# Antibody Fv variants against a bacterial SCP2 domain-containing protein

The target was a bacterial SCP2 domain-containing protein: MADQLVYLSAEWRDEAEKRLKAELEPEKMKRITSSMSNIYTQCPDGKDRYLFFGFRDGRLETLSVGEGEPPEAEFRITGAYDTFARISRAELGSQRALMTGKLKLKGNMVKALKLASIADRLNKVLSTIPASY

The starting Fv, numbered sequentially along each chain, was: VH: QVQLVQSGAEVKKPGASVKVSCKASGYTFTDDNSHWVRQAPGQGLEWMGYIDPKDGNTKYNEKFRGKATMTSDTSASTAYMELSSLRSDDTAVYYCARTGVKDLSLPYWGQGTTVTVSS VL: DIVMTQSPSTLSASVGDRVTITCKASQDVQKYVAWYQQKPGKAPKLLISDASTLQSGVPSRFSGSGSGTEFTLTISSLQPDDFATYFCQQVLLLPITFGQGTKLEIK

Co-folded model of the target and the binder:
Amino acid sequence: MADQLVYLSAEWRDEAEKRLKAELEPEKMKRITSSMSNIYTQCPDGKDRYLFFGFRDGRLETLSVGEGEPPEAEFRITGAYDTFARISRAELGSQRALMTGKLKLKGNMVKALKLASIADRLNKVLSTIPASY
Amino acid sequence: QVQLVQSGAEVKKPGASVKVSCKASGYTFTDDNSHWVRQAPGQGLEWMGYIDPKDGNTKYNEKFRGKATMTSDTSASTAYMELSSLRSDDTAVYYCARTGVKDLSLPYWGQGTTVTVSS
Amino acid sequence: DIVMTQSPSTLSASVGDRVTITCKASQDVQKYVAWYQQKPGKAPKLLISDASTLQSGVPSRFSGSGSGTEFTLTISSLQPDDFATYFCQQVLLLPITFGQGTKLEIK
Repeated sequence: MADQLVYLSAEWRDEAEKRLKAELEPEKMKRITSSMSNIYTQCPDGKDRYLFFGFRDGRLETLSVGEGEPPEAEFRITGAYDTFARISRAELGSQRALMTGKLKLKGNMVKALKLASIADRLNKVLSTIPASY
Repeated sequence: QVQLVQSGAEVKKPGASVKVSCKASGYTFTDDNSHWVRQAPGQGLEWMGYIDPKDGNTKYNEKFRGKATMTSDTSASTAYMELSSLRSDDTAVYYCARTGVKDLSLPYWGQGTTVTVSS
Repeated sequence: DIVMTQSPSTLSASVGDRVTITCKASQDVQKYVAWYQQKPGKAPKLLISDASTLQSGVPSRFSGSGSGTEFTLTISSLQPDDFATYFCQQVLLLPITFGQGTKLEIK
């Protein structure tokens, strides 16, 4: 009986992919072709994890969760699990998190800031998933 | 609801220092940064910096580096800003403020603390 | 640092007038602009975030528009309570920077 999906579980990933593909409109995603890896530190179980997003022409192409080395991505974003969880619940904006040092970026900062509103739109959709953290 | 209450007005001589306090309530103090903004008489607003009360990390506007020192006391839910080596052009109202959820806009402000530096 | 330049510096108007205040950023700030109202002796009050999003409790006669480098605050029909100083703010990058202010005075 799973009323809530465990954040970053396979079941959560499947639901996230379903909702993102259904709810994100390519034009509002500025028809981007880009990729990002979120690298989670200080996870509750002590294992570092990643969440990878691949977009083509504004559409989600790939969503993957795993341990160890993430897929190559245009942007690599490292932060604590609790920080990403707040962002995924839409309790913290990604631009604010970058500017206040809660997230560390490998990639072009100017491009990343242009995409922050897109990241927040993505996380608004994720916030609708009943999830446990 | 979010509330920021600052310490009272201060009158100081040049060369002295002053420490302004900002007590927060209505939110988890360590969840958000405490920002400081100054307004000289008849002038506009200048962002001075922030402190993250969770770990003490600070970011200063370069204009105020060496002038302002920001600290916090998590057990008292209170942010502090100390101004050193005061000069007459440090005369201003000093506000504490807190950001909202998404960006760096400031929906929550303290009432302000007037610091007057006169010889 | 991103410079925010407001115009005009002072605006004289009458109750019922429509007024527009302009803010220009020295570089592209997308929609990361906020507007504040400040009355004498009081802290600034956030009116608009994200260039056009009206804050809760702010009268609908206030509106904001713009993106990139040019932004406007419009008051569609001035009320006595609206005579104050207005500031724009960019919120894209640190340091946060404010425009120099526009004083809206009764004519």

All structures and binding effects described here were computed, and none is an experimental finding.

Candidate 1. Under VH K102L, interaction with the target was predicted to be strongly disfavoured. The lysine, in CDR-H3, had only grazed target G93, Q95, R96 and D120, yet with leucine the antibody could not be placed reliably. Loss of a positive charge near target D120 may have mattered, but such faint contacts did not explain so large an effect. The starting design remained the parent.

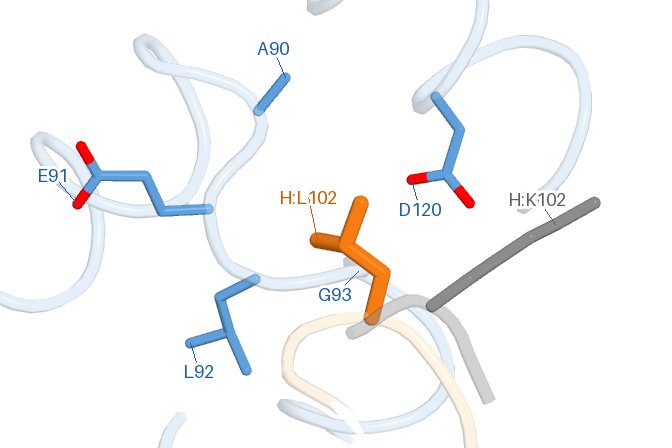
VH K102L laid onto the parent's pose, with the old side chain gray, the new one orange, and target A90, E91, L92, G93 and D120 blue. In every panel, a dashed line is a polar contact in that particular model; the text follows the consensus of the predictions, so the two can differ.

Candidate 2. With the parent as the baseline, VH N33V, V101G and L104F with VL Q30V sharply lowered predicted affinity. In the parent, VH N33 hydrogen-bonded to target K102 and VL Q30 to the backbone of target L113. VH V101 rested against target E91, and VH L104 against target R96 and M99. The candidate had no dependable binding geometry, and lost polar groups could not be separated from altered packing as causes.

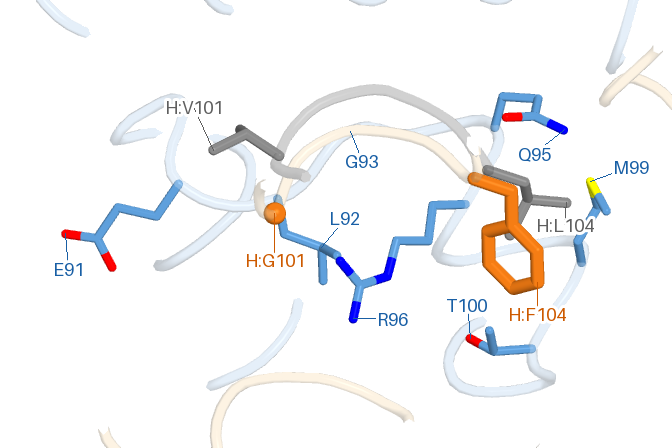
VH V101G and L104F beside target E91, G93, R96 and M99.

Candidate 3. With VH V101L, the antibody was predicted to rank far below the parent as a binder. This CDR-H3 valine had lain against E91 in a target loop while its backbone hydrogen-bonded to that of target G93. No credible complex emerged with leucine. Both residues are hydrophobic, so shape was the likelier problem: the longer side chain may have kept the backbones apart.

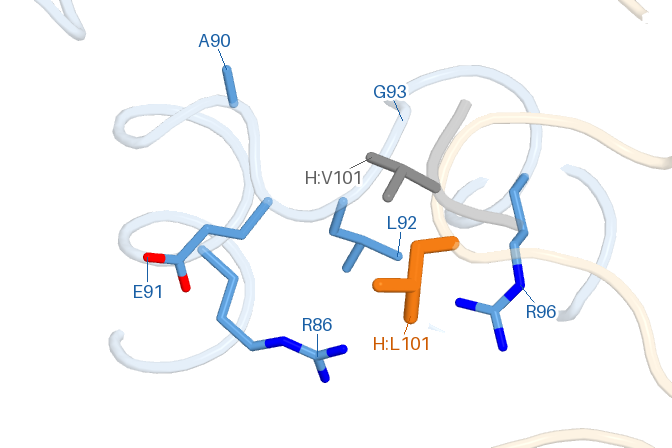
VH V101L beside target E91, L92, G93 and R96.

Candidate 4. Modelled binding after VH D32Y moved steeply downward from that of the parent. The CDR-H1 aspartate had formed a salt bridge with R96 on a target helix, and the candidate's position on the target was uncertain. A bulky, neutral tyrosine cannot pair with that charge, and this parent may have had too little other support to bear the loss.

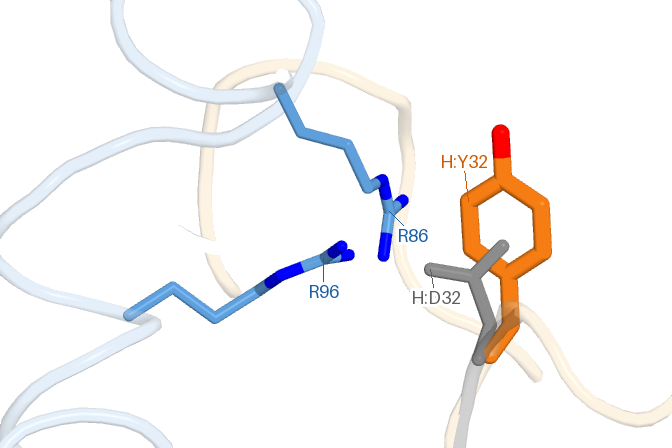
VH D32Y laid onto the parent's pose, with target R86 and R96.

Candidate 5. The predicted effect of VH D32Y with VL L93S on binding was strongly negative. Besides removing the salt bridge to target R96, the pair put a small polar serine where a CDR-L3 leucine had leaned on target M99. Again no trustworthy arrangement was found, so the serine did not rescue the tyrosine in this background.

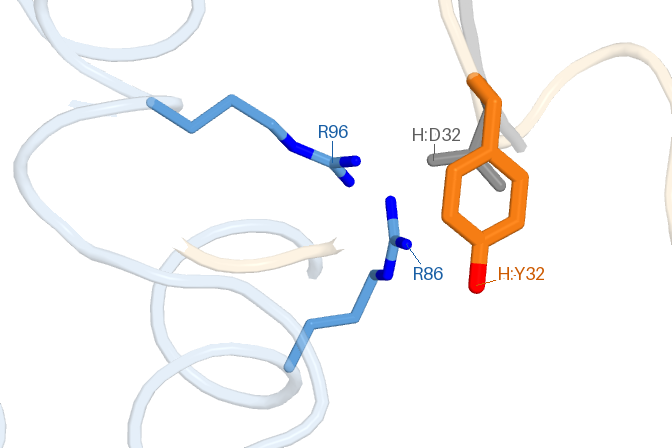
VH D32Y of candidate 5 laid onto the parent's pose, near target R86 and R96.

Candidate 6. With VH T99N and V101N present, the antibody's hold on the target was expected to tighten. VH T99 had hydrogen-bonded to and rested on target R96, whereas N99 only skimmed target R96 and T100. VH N101 kept the backbone bond to target G93 and exchanged packing against target E91 for a hydrogen bond to target R86. Nearby, VH K102 gained a bond to the backbone of target A90, while VH D31 lost its bond to target R86. The new bonds plausibly outweighed the losses, and this candidate became the parent.

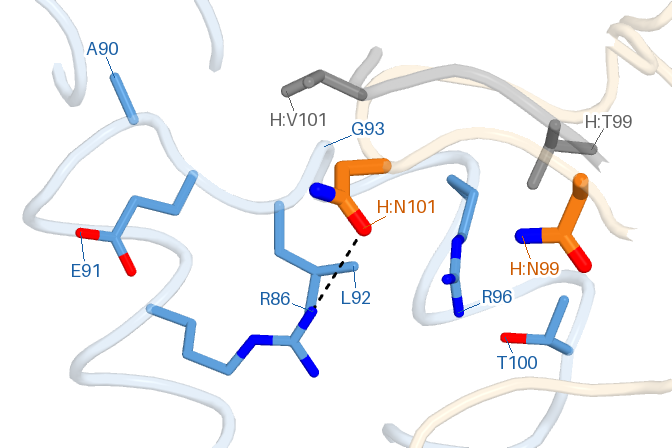
VH T99N and V101N among target R86, E91, G93, R96 and T100.

Candidate 7. Under VL L94Y, the computed interaction was heavily disfavoured. The CDR-L3 leucine had made only glancing contact with target M99, and the tyrosine variant had no well-defined placement. There may have been too little room for the ring, although the contacts alone did not show this.

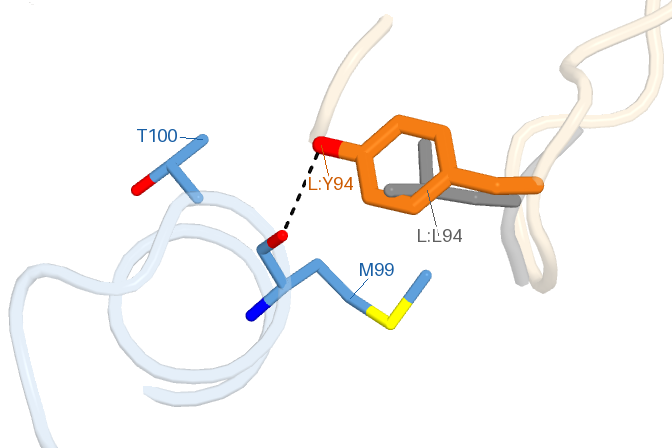
VL L94Y beside target M99 and T100.

Candidate 8. Relative to the parent, VH N33E raised predicted affinity. The CDR-H1 asparagine had hydrogen-bonded to target K102 and the backbone of target T100. Glutamate, longer and negatively charged, formed salt bridges with target R96 and K102. Matching the charge of this basic patch probably repaid losses elsewhere, including the bond from VH N101 to target R86. The substitution was carried forward.

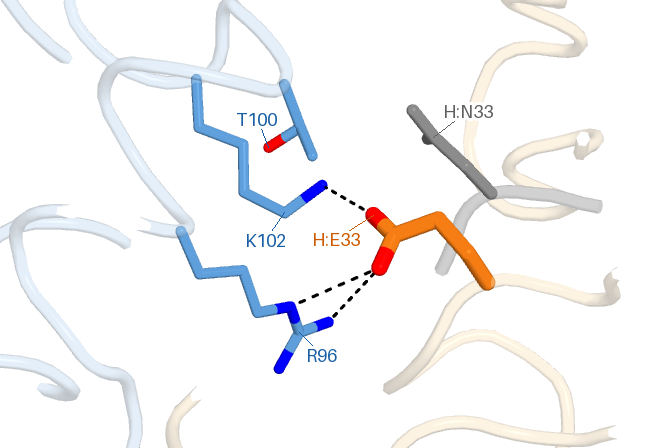
VH N33E with target R96, T100 and K102.

Candidate 9. With VH D31S and G100D plus VL L92S and L94E, the antibody ranked far below the parent in predicted binding. It sat differently on the target, without the backbone hydrogen bonds from VH D31 to target R86 and R96, from VH G100 to target R96, or from VL L92 to target Q95. VL E94 lay against target V110, whereas the leucine had met target M99. No single substitution could be blamed for the shift.

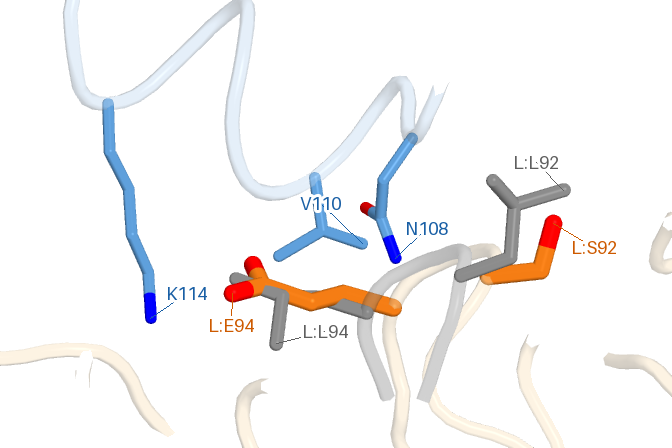
VL L92S and L94E near target N108, V110 and K114, with the parent laid onto the candidate's pose.

Candidate 10. After VH N57W and K102Y with VL Y32L and L94V, modelled binding fell far beneath the parent's. VL Y32 had packed against target Q95 and VL L94 against target M99, while the VH residues touched the target only lightly. No reliable complex was obtained. As in candidate 1, VH K102 had been replaced, but here its contribution was not isolated.

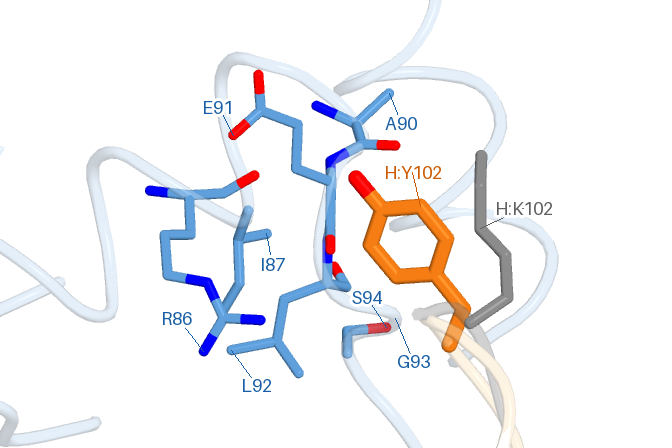
VH K102Y laid onto the parent's pose, beside target A90, E91, L92 and G93.

Candidate 11. The computed effect of VH N99T on binding was positive. Restoring threonine turned a marginal contact with target R96 back into a hydrogen bond, perhaps because its hydroxyl sat at a better distance than the longer amide. VH D32 also gained a salt bridge to target R86, although the backbones of VH D31 and G100 released target R96. This candidate became the parent. The result hinted that VH V101N had driven the gain in candidate 6, though the background had since changed.

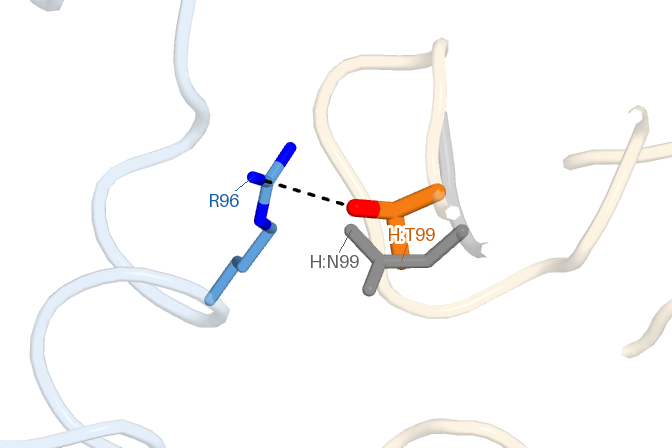
VH N99T beside target R96.

Candidate 12. With VH T99S and VL Q30V, K31E and Y32F present, the hold on the target was predicted to loosen. VH S99 lost the hydrogen bond to target R96 despite retaining a hydroxyl, suggesting that threonine's methyl group helped orient it. VL V30 still met target K114 but lost the bond to the backbone of target L113. VL F32 preserved packing against target Q95 and A116, and VL E31 scarcely reached target S117. The missing hydrogen bonds were a plausible cause, though neither loss was isolated here.

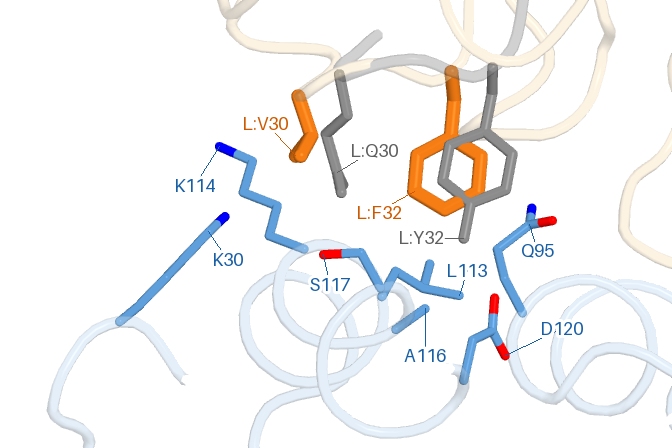
VL Q30V and Y32F with target Q95, L113, K114 and A116.

Candidate 13. Under VH D32Y, now on a parent carrying VH E33 and N101, the modelled interaction was disfavoured. Salt bridges to target R86 and R96 gave way to a faint contact with R96. The penalty was smaller than in candidate 4, possibly because VH E33 offered target R96 another acidic partner.

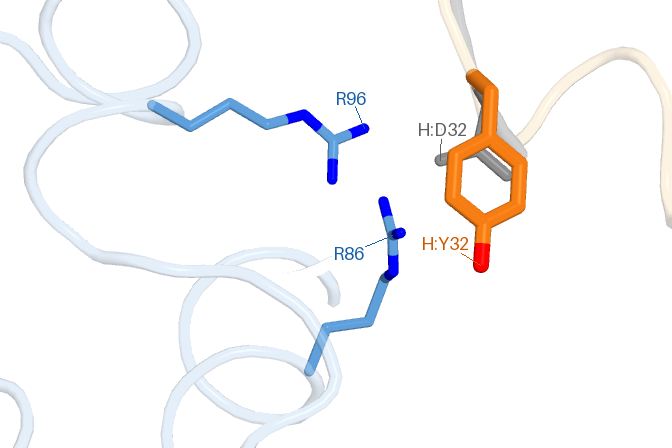
VH D32Y beside target R86 and R96.

Candidate 14. Against the parent, VH D31W and Y50Q with VL Q30K and K31V greatly lowered predicted affinity. The backbone of VH D31 had bonded to target R86, VH Y50 had rested on target T100, and VL Q30 had engaged target L113 and K114. VL K31 had no lasting contact. The candidate could not be positioned with confidence, so crowding by tryptophan and repulsion between the new lysine and target K114 remained conjectures.

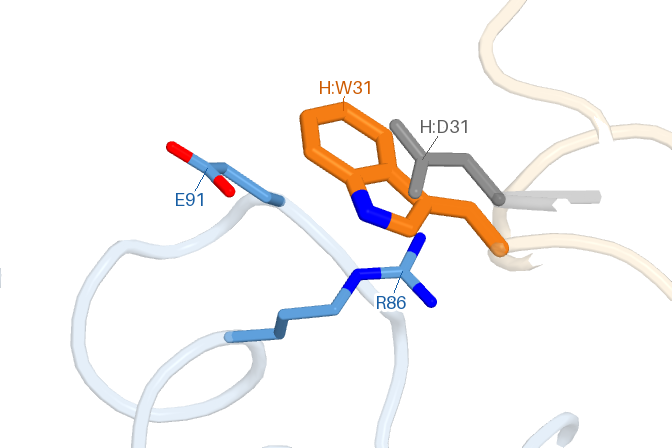
VH D31W near target R86 and E91.

Candidate 15. With VH D32Y and N101V plus VL K31D and L93S, the antibody was predicted to rank above the parent as a binder. VH Y32 gave up the salt bridges but now packed against target R96. VH V101 settled against target E91 and L92 and paired its backbone with that of target G93, keeping the backbone bond to target R96. VL S93 barely reached target M99, which the leucine had covered, and VL position 31 still had no persistent partner. Since VH D32Y alone had been unfavourable on this parent, the gain evidently depended on one or more of its companions. Valine's packing was a plausible contributor but was not isolated. All four substitutions were kept.

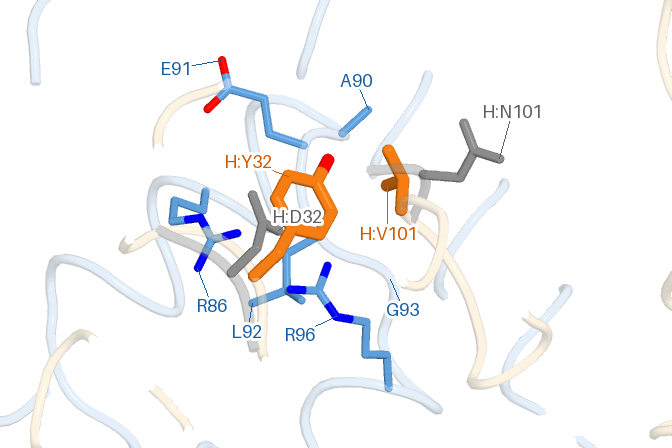
VH N101V and D32Y with target R86, E91, L92, G93 and R96.

Candidate 15 was the best design overall, with predicted binding far better than that of the start. Because VH T99 and V101 had been restored, it differed only by VH D32Y and N33E and VL K31D and L93S.

Its sequence was: VH: QVQLVQSGAEVKKPGASVKVSCKASGYTFTDYESHWVRQAPGQGLEWMGYIDPKDGNTKYNEKFRGKATMTSDTSASTAYMELSSLRSDDTAVYYCARTGVKDLSLPYWGQGTTVTVSS VL: DIVMTQSPSTLSASVGDRVTITCKASQDVQDYVAWYQQKPGKAPKLLISDASTLQSGVPSRFSGSGSGTEFTLTISSLQPDDFATYFCQQVLSLPITFGQGTKLEIK

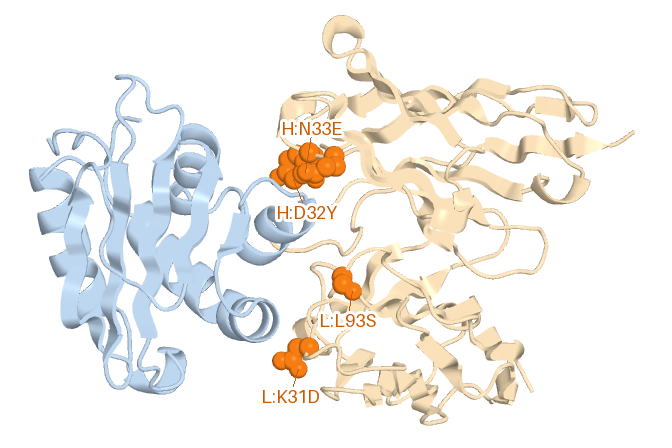
The whole final complex, with the target pale blue, the antibody pale orange, and side chains that differ from the start as orange spheres.

The predictions favoured a binder organised around target R96 and K102. Glutamate at VH 33 bridged both, aspartate at VH 52 paired with target K102, and threonine at VH 99 hydrogen-bonded to target R96. Beside the target loop from E91 to G93, VH 101 suited a compact residue, valine or asparagine. At VH 32, aspartate was preferred in single comparisons, and tyrosine was favoured only as part of the final combination. Tyrosines at VH 50 and VL 32 packed against target T100 and Q95 respectively, glutamine at VL 30 bonded to the target's helical backbone, and the backbones of VL V91 and L92 held target Q95.

The predictions argued against leucine at VH 101 or 102, tyrosine at VL 94, and combinations that disturbed several hydrogen-bonding positions across both chains. They also favoured keeping VH K102 and VL L94, where light contact with the target did not mean that a residue was free to change.